# Designing a nanobody against an archaeal phage tail assembly protein

The target, a phage tail assembly protein from an archaeon, or possibly one domain of it: MGSLERFLGKSKEIVIDGDKITLQPLKVKEMAEFNIKEPTPEQENALVKAMINLSIFGTSDKEIDELPLSVALQLIEEISKFNGFTDERVTKITEALRKRKSGK

The starting nanobody, numbered sequentially along its chain: QVKLQESGGGLVQPGESLTLSCAVSVRLSNITFMGWYRQAPGKQREMVASIDSDGSTSYLDSVKGRFTVSRDNTKNTVKLQMNSLKPEDTAIYYCNAIYLAGRDIGNYWGQGTQVTVSS

The two are predicted to dock like this:
């Protein structure tokens, strides 16, 4: 892997509510798994949690489920910008998350 | 490579019960999402029941109270208990899993098992 190793692990720091968070980029193979055809809202919610867990070291599904909605939406926006997701994709992701939180 | 194998489908009379099983080739602790989906001829595939990594479940409204999804970590299986079956439950049933272990992520589907409810 030597010739491409310099590109691995290029992270970004963001700030949410005064706290610094380090984002790791999603890899090409991981991006492919997030590009499923016509995902259900339940699949979208699971993929959102996977996206956050891959992007931030030491997170878990339980921690993510307990986040305030405003914080979760900020994380998704920053992760999406960092990885170049389309506005359409971001909208579907955020709608799935809002539906889960409001339906519970 | 994660493999999913459904079993337990068959032909039953209205009001009877079936239990579907989905055998998973990896530890269930590495499965962040399991879903049961069904597709009847000429219809779109729909989510029937799901269970996530913390044990939270979700159900299609028309099956609530009749169907129960559960995990058996000792057998690496996810089950769908289907009670009070109706002709409208006739479909091919698929299991779906989203796997995440470290940085190894995948979305997998089984081949499906037929459930037929007739008089």
């Amino acid at each position: 892997m030597g010739s491409l190793e310099r590109f691995l692990g290029k992270s970004k720091e963001i700030v949410i509510d005064g706290d610094k968070i380090t984002l790791q980029p999603l890899k090409v193979k991981e991006m492919a798994e997030f590009n499923i055809k016509e995902p259900t809202p339940e699949q979208e919610n699971a993929l959102v949690k996977a996206m956050i867990n891959l992007s931030i070291f030491g997170t878990s599904d339980k921690e993510i489920d307990e986040l305030p909605l405003s914080v979760a939406l900020q994380l998704i926006e920053e992760i999406s910008k960092f990885n170049g997701f389309t506005d359409e994709r971001v909208t579907k992701i955020t709608e799935a998350l809002r539906k889960r939180k409001s339906g519970k | 490579q994660v493999k999913l194998q459904e079993s337990g489908g068959g032909l039953v009379q209205p009001g009877e019960s079936l239990t579907l099983s989905c055998a998973v080739s990896v530890r269930l602790s590495n499965i962040t999402f399991m879903g049961w989906y069904r597709q009847a001829p000429g219809k779109q595939r729909e989510m029937v029941a799901s269970i996530d990594s913390d044990g939270s479940t979700s159900y299609l409204d028309s099956v609530k109270g009749r169907f129960t999804v559960s995990r058996d970590n000792t057998k690496n299986t996810v089950k769908l208990q289907m009670n009070s079956l109706k002709p409208e439950d006739t479909a091919i049933y698929y299991c779906n899993a989203i796997y995440l272990a470290g940085r190894d992520i995948g979305n997998y589907w089984g081949q499906g098992t037929q459930v037929t409810v007739s008089s």

Nobody has measured binding here; every structure and outcome comes from computer prediction.

## p.Thr32Lys

The starting binder has no reliable pose, so Thr32 in CDR1 has no known partners. With lysine there, does the binder become less sticky? No, it is predicted to be stickier, and this mutant becomes the parent, the design to beat. Lys32 lies against target Ala50, hydrogen-bonds to Asn53 and forms a salt bridge with Asp61. Its reach and charge probably give the binder an anchor.

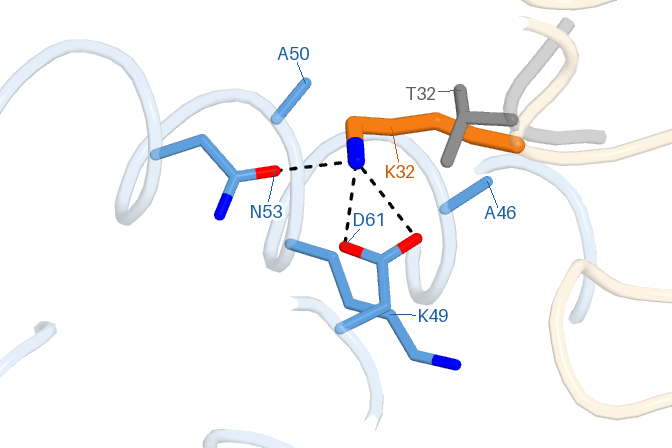
Binder p.Thr32Lys near target Ala50, Asn53 and Asp61, with the old side chain gray, the new one orange and target residues blue. The close-ups each come from a single predicted structure, whose polar contacts are dashed; some don't hold up in repeat predictions, and the text doesn't count them.

## p.Arg103Gly

Arg103 in CDR3 pairs with target Glu30 and meets Leu54 through packing and a backbone hydrogen bond, though it sits near positive Lys27. Would glycine disrupt binding? Yes, predicted binding suffers badly, and the parent stays. The model cannot place this mutant, suggesting that arginine's contacts outweigh any repulsion.

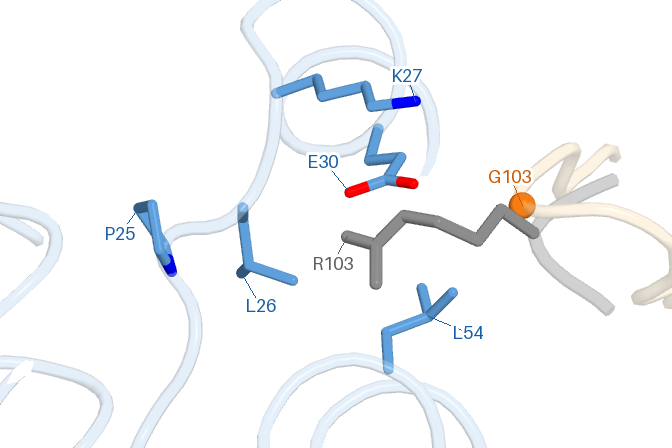
Binder p.Arg103Gly beside target Lys27, Glu30 and Leu54.

## p.Ser53Gly

Ser53 in CDR2 hydrogen-bonds to target Asp61. Does binding rise with glycine? No, the prediction stays about flat, and the parent is kept. Gly53 makes no lasting contact, so the hydrogen bond seems dispensable, perhaps because binder Lys32 already engages that aspartate.

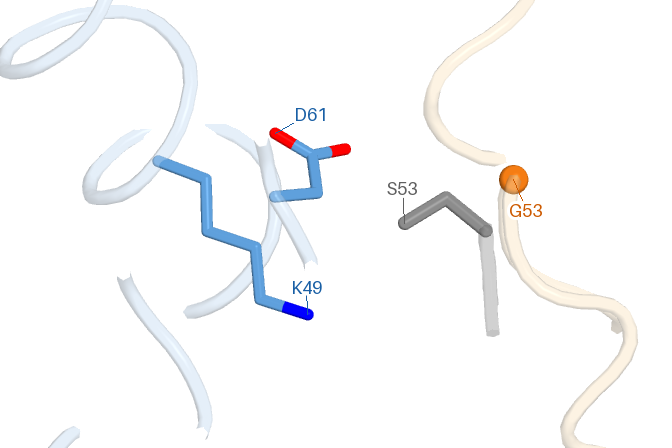
Binder p.Ser53Gly near target Lys49 and Asp61.

## p.Ser53Thr, p.Ser56Thr and p.Leu100Phe

Binder Ser53 and Ser56 hydrogen-bond to target Asp61 and Lys104 respectively, while Leu100 in CDR3 rests on target Ala50, Asn53 and Leu54. Is a mutant with all three enlarged less sticky? Yes, far less in the model, and it is dropped. No dependable pose emerges. Phenylalanine may crowd the helical surface that leucine fits, but the threonines could also be responsible.

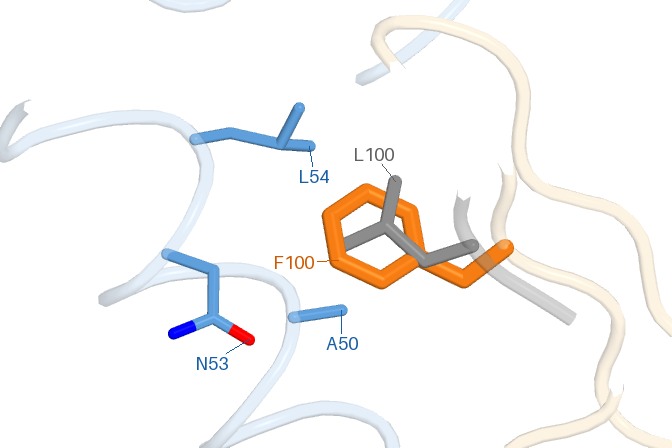
Binder p.Leu100Phe against target Ala50, Asn53 and Leu54.

## p.Ser58Gly, p.Asn96Asp and p.Leu100Tyr

Binder Ser58 hydrogen-bonds to target Glu42 and Asn96 to target Gln43, while Leu100 covers the same helical patch. Would these substitutions disrupt binding? Yes, severely, by prediction, so the parent stands. The pose becomes uncertain. An aromatic residue at binder position 100 again accompanies a loss, although a missing hydroxyl or an added negative charge might explain it too.

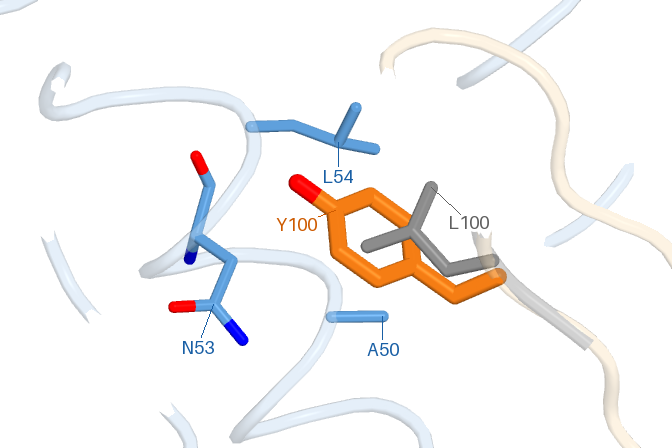
Binder p.Leu100Tyr against target Ala50, Asn53 and Leu54.

## p.Lys32Thr, p.Asp54Asn and p.Asn96Asp

Binder Lys32 holds target Ala50, Asn53 and Asp61, Asp54 sits near the like-charged target Asp65, and Asn96 bonds to target Gln43. Does binding rise when all three change? No, computed binding falls, and the mutant is set aside. Like the starting design, it carries Thr32 and lacks a trustworthy pose, so losing lysine is a plausible, though unisolated, cause.

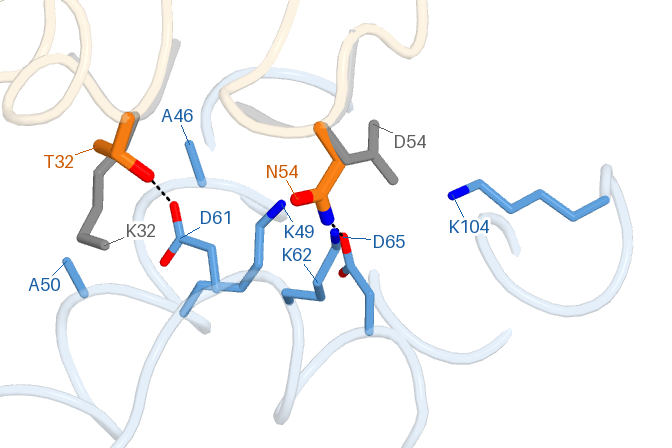
Binder p.Lys32Thr and p.Asp54Asn near target Ala50, Asp61 and Asp65.

## p.Ser56Tyr and p.Ile105Phe

Binder Ser56 bonds to target Lys104, and Ile105 in CDR3 nestles among target Glu30, Glu33, Phe34 and Leu54. Do two aromatic replacements make the binder less sticky? No, it is expected to be stickier, and both pass into the new parent.

Tyr56 leans on target Glu42 and Arg100, while Phe105 keeps isoleucine's partners and adds target Ala50. Elsewhere, binder Met47 takes over from Tyr37 at target Thr40. The phenyl ring may fill its largely greasy site more completely, but neither substitution can claim the gain alone.

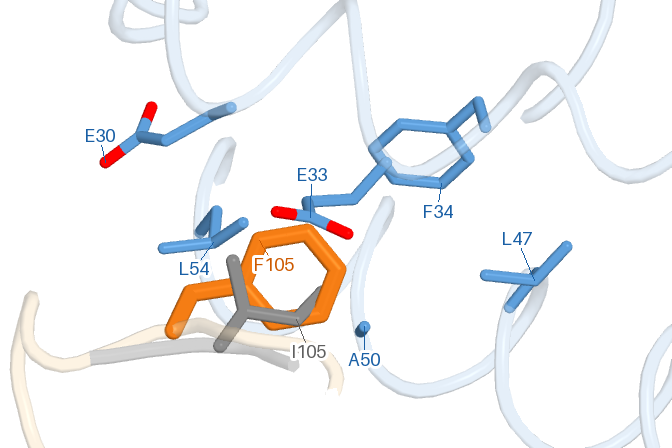
Binder p.Ile105Phe among target Glu30, Glu33, Phe34, Ala50 and Leu54.

## p.Phe105Asn

Binder Phe105 now spans target Glu30, Glu33, Phe34, Ala50 and Leu54. Would asparagine disrupt binding? Yes, the predicted loss is large, and phenylalanine stays. The mutant finds no convincing placement. A small polar amide presumably cannot replace the nonpolar surface buried here.

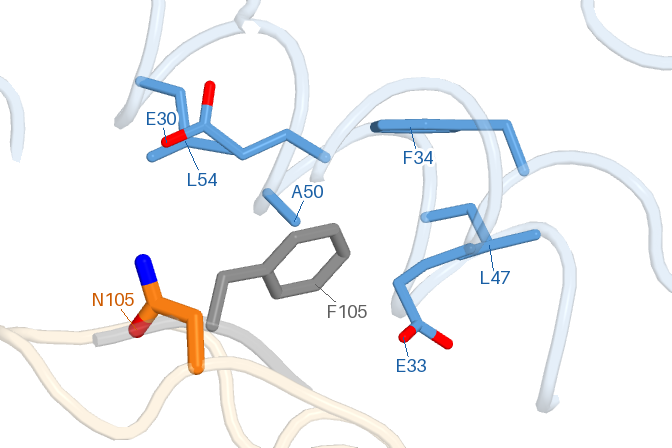
Binder p.Phe105Asn, overlaid on the parent's pose, near target Phe34, Ala50 and Leu54.

## p.Ser58Tyr

Binder Ser58 in CDR2 hydrogen-bonds to target Glu42. Does binding rise with tyrosine? No, modelled binding falls steeply, and serine is retained. Tyr58 only grazes Glu42, and binder Lys32 loses its bond to target Asn53. The ring probably holds its hydroxyl too far out and may nudge the whole binder.

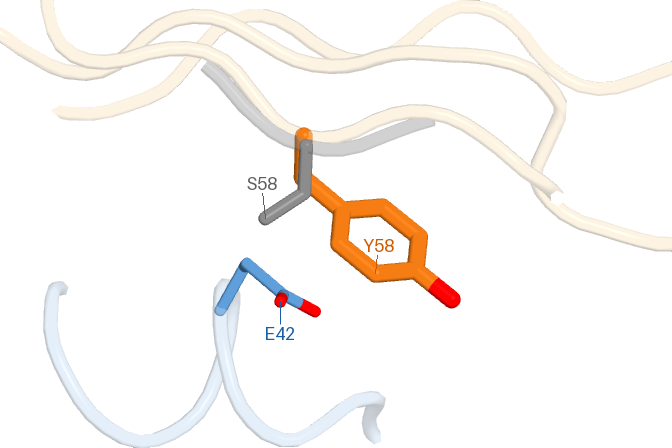
Binder p.Ser58Tyr beside target Glu42, with the parent overlaid on the mutant's pose.

## p.Phe33Trp and p.Ser53Asp

Phe33 in CDR1 rests on target Glu42 and Gln43, while binder Ser53 brushes target Asn45, Lys49 and Asp61. Is this double mutant less sticky? Yes, much less by prediction, and the parent remains. The binder docks differently, with Trp33 on target Phe57 and Asp53 pairing with target Lys27 and Lys29. Added bulk, or a negative charge near target Asp61, may disfavor the earlier pose. New salt bridges need not mean a better design.

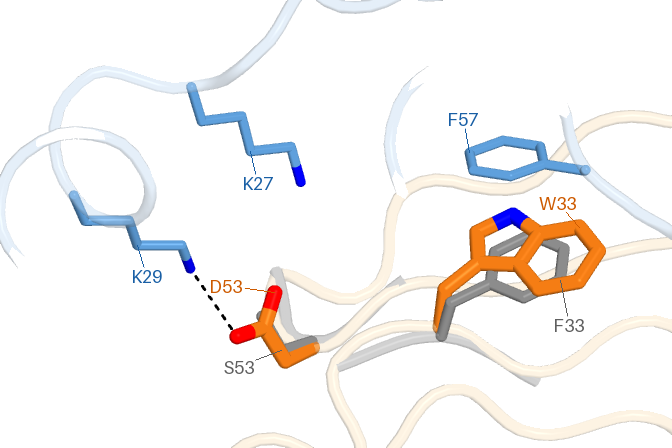
Binder p.Phe33Trp and p.Ser53Asp near target Lys27, Lys29 and Phe57, with the parent overlaid on the mutant's pose.

## p.Ser50Gly

Binder Ser50 in CDR2 only skims target Thr40 and Glu42. Would removing its side chain disrupt binding? No, predicted binding improves, giving a new parent. Gly50 has no steady partner, but binder Ile98 now packs against target Ile36, Gln43 and Ala46, while binder Asp54 loses a hydrogen bond to target Asn45. The extra room may let the surfaces settle together.

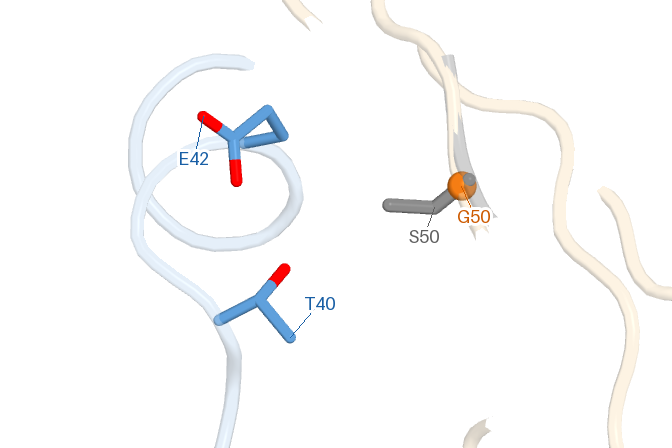
Binder p.Ser50Gly near target Thr40 and Glu42.

## p.Phe33Trp and p.Phe105Leu

Binder Phe33 lies on target Glu42 and Gln43, and Phe105 fills the site around target Phe34. Does binding rise with tryptophan and leucine? No, it is computed to fall, so neither is kept. Trp33 retains the old partners, but Leu105 misses target Ala50, and binder Ile98 slips off target Gln43 and Ala46. Packing looks looser, though either substitution could be the cause.

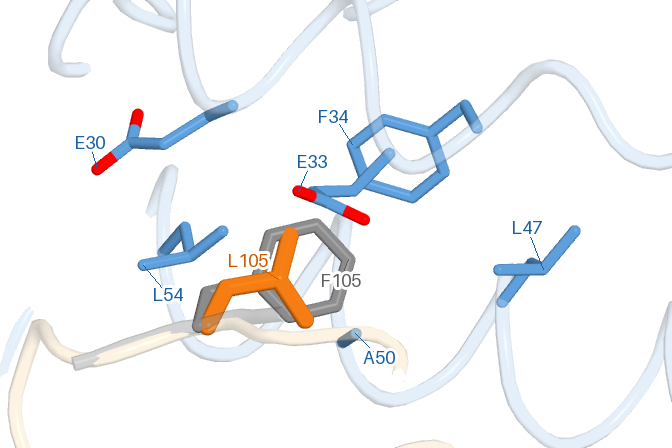
Binder p.Phe105Leu among target Phe34, Ala50 and Leu54.

## p.Asp52Leu, p.Tyr56Asp and p.Ile98Arg

Binder Asp52 touches target Glu42, bonds to Asn45 and pairs with Arg100, on which binder Tyr56 also leans. Binder Ile98 sits among target Ile36, Gln43, Ala46 and Leu47. Is this triple mutant less sticky? Yes, drastically so in the prediction, and it is discarded. No pose is well supported. Putting grease in a polar site and charge in a greasy one could each do harm.

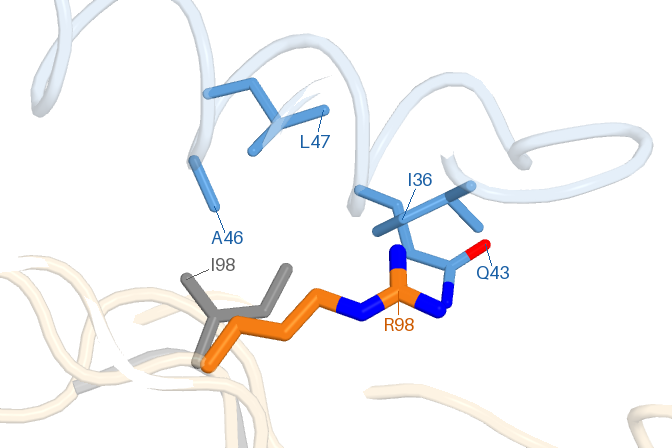
Binder p.Ile98Arg, overlaid on the parent's pose, among target Ile36, Gln43, Ala46 and Leu47.

## p.Asp54Thr

Asp54 in CDR2 forms salt bridges with target Lys49 and Arg100 but lies near negative Asp65. Would threonine disrupt binding? No, predicted binding looks undisturbed, and the parent is unchanged. Thr54 rests on target Asp61 and hydrogen-bonds to Asp65, while binder Lys32 shifts its packing from target Lys49 and Ala50 to Asp61. New contacts and relieved repulsion apparently balance the lost bridges.

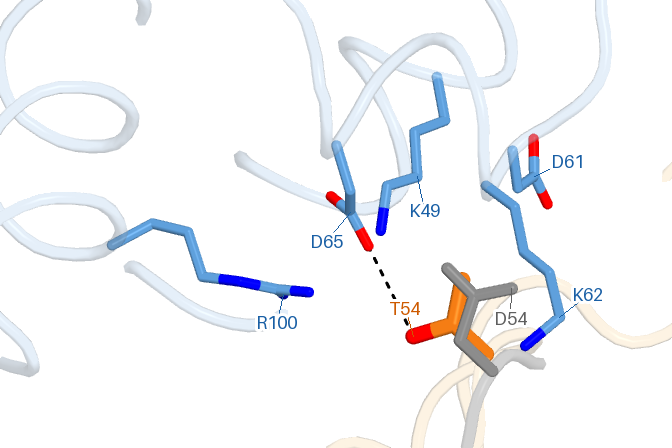
Binder p.Asp54Thr near target Lys49, Asp61, Asp65 and Arg100, with the parent overlaid on the mutant's pose.

## p.Asp52Arg, p.Asn96Gln and p.Phe105Tyr

Binder Asp52 engages target Glu42, Asn45 and Arg100, Asn96 lightly touches target Gln43, and Phe105 occupies the site around target Phe34. Does binding rise with this trio? No, expected binding plunges, and the parent holds. The model cannot settle on a pose. Reversing a charge beside target Arg100 and burying a tyrosine hydroxyl are both plausible costs, inseparable here.

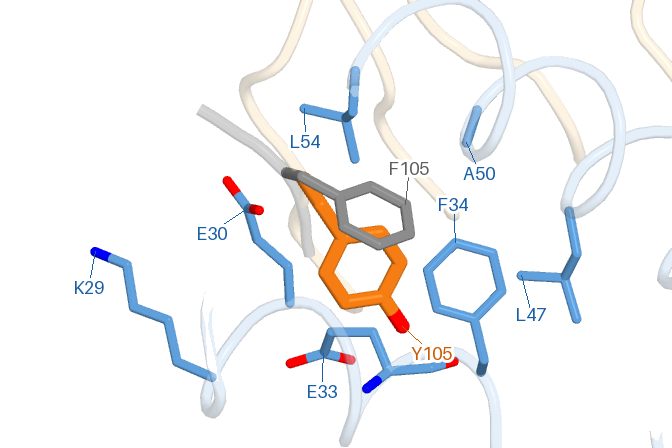
Binder p.Phe105Tyr, overlaid on the parent's pose, near target Glu30, Phe34 and Leu54.

## p.Phe33Trp

Binder Phe33 still lies against target Glu42 and Gln43. Does tryptophan alone make the binder less sticky? Yes, far less in the model, and phenylalanine stays. There is no credible pose. The larger ring may fit poorly in this parent, yet it did dock here alongside Leu105, so its effect seems to depend on other residues.

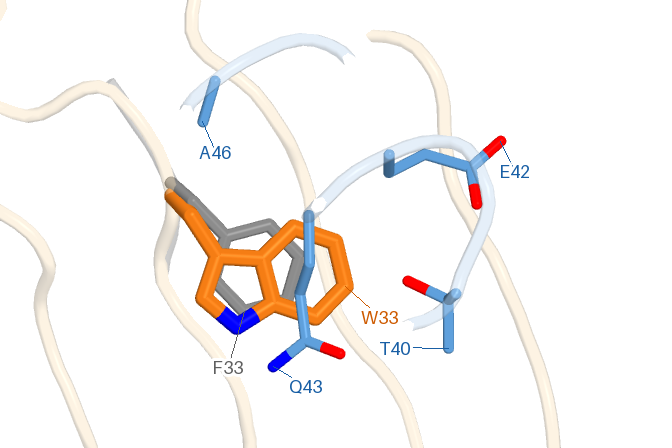
Binder p.Phe33Trp, overlaid on the parent's pose, near target Glu42 and Gln43.

## p.Thr57Tyr, p.Leu100Gln and p.Phe105Arg

Binder Thr57 just reaches target Glu42, while Leu100 and Phe105 both cover target Ala50 and Leu54. Would these substitutions disrupt binding? Yes, the computed damage is heavy, and none is carried forward. The binder's position becomes unclear. Polar and charged groups probably suit this hydrophobic patch poorly, though Tyr57 may contribute.

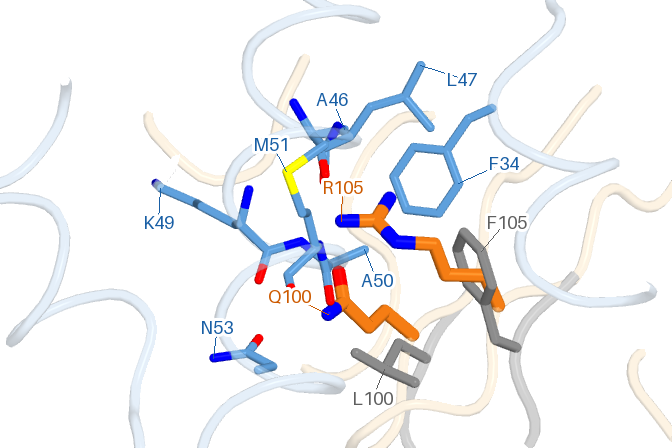
Binder p.Phe105Arg and p.Leu100Gln, overlaid on the parent's pose, near target Phe34, Leu47, Ala50 and Asn53.

## p.Asp52Arg and p.Ser53Lys

Binder Asp52 bonds to target Asn45 and pairs with Arg100, while Ser53 skirts target Lys49 and Asp61. Does binding rise with two positive residues? No, it is predicted to fall sharply, leaving the parent in place. Arg52 sits near the like-charged target Lys49, and Lys53 hardly reaches Asp61. Binder Asp54 loses its bridge to Lys49, and Lys32 its hold on target Ala46 and Asn53. Repulsion is a likely contributor.

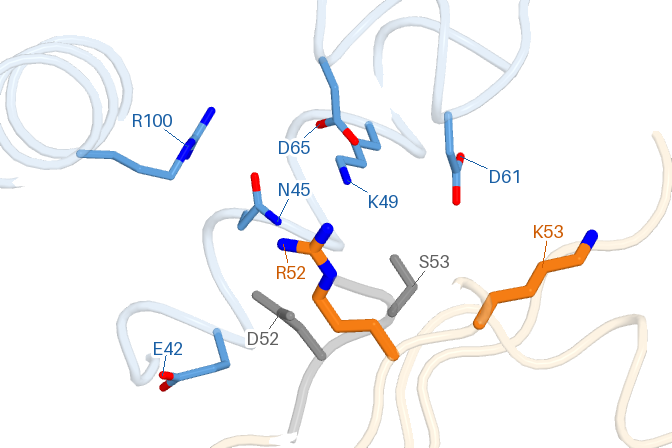
Binder p.Asp52Arg and p.Ser53Lys near target Asn45, Lys49, Asp61 and Arg100.

## p.Phe33Trp, p.Asp54Thr and p.Tyr56Pro

Binder Phe33 touches target Glu42 and Gln43, Asp54 bridges to target Lys49 and Arg100, and Tyr56 leans on that arginine. Is this combination less sticky? No, it is predicted to be stickier, and all three substitutions are kept.

Trp33 rests on target Glu42, Thr54 packs against target Asp61 and Lys62 and bonds to Asp65, and Pro56 has no consistent partner. Framework residue Tyr37 regains target Thr40. Proline may reshape CDR2 so that tryptophan fits, but it is never tested alone, and the contacts do not fully explain the gain.

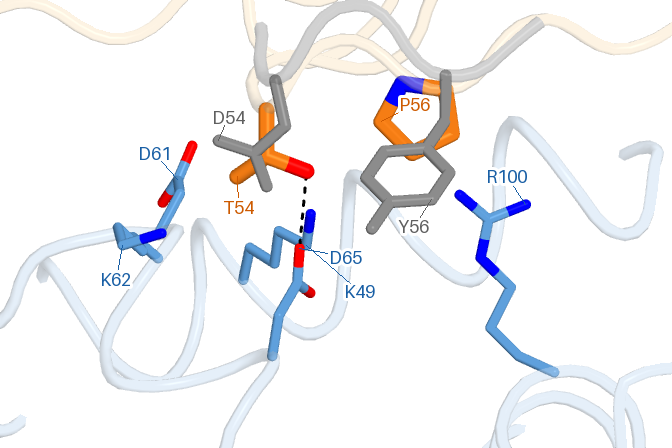
Binder p.Asp54Thr and p.Tyr56Pro near target Asp61, Lys62, Asp65 and Arg100, with the parent overlaid on the mutant's pose.

## What the target wants from a binder

That last mutant is the best overall, with a confidently modelled interface and a far better prediction than the start. It carries Lys32, Trp33, Gly50, Thr54, Pro56 and Phe105: QVKLQESGGGLVQPGESLTLSCAVSVRLSNIKWMGWYRQAPGKQREMVAGIDSTGPTSYLDSVKGRFTVSRDNTKNTVKLQMNSLKPEDTAIYYCNAIYLAGRDFGNYWGQGTQVTVSS

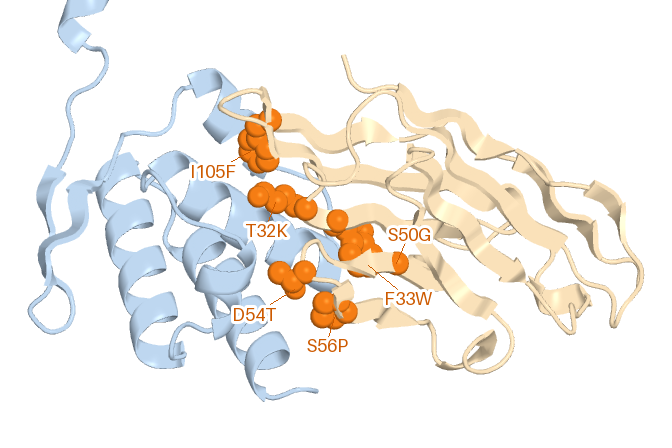
The final complex, with the target pale blue, the binder pale orange and side chains that differ from the start as orange spheres.

The predictions favor hydrophobic CDR3 residues, Ile98, Leu100 and Phe105, over the helical surface formed by target Phe34, Ala46, Leu47, Ala50 and Leu54. Beside it, they favor long positive side chains with acidic partners: binder Lys32 for target Asp61, and binder Arg103 for target Glu30.

In CDR2 they favor compact residues: glycine at 50, serine at 58 and aspartate at 52, which finally pairs with target Lys49. Position 53 tolerates glycine, and 54 accepts aspartate or threonine. Binder Trp33 is favored only together with Thr54 and Pro56.

Single substitutions argue against stripping binder Arg103, shrinking Phe105 to a polar residue or putting a ring at 58. Combined mutants suggest, less firmly, avoiding positive charge at binder position 52, charge at 98, and aromatic or polar residues at 100.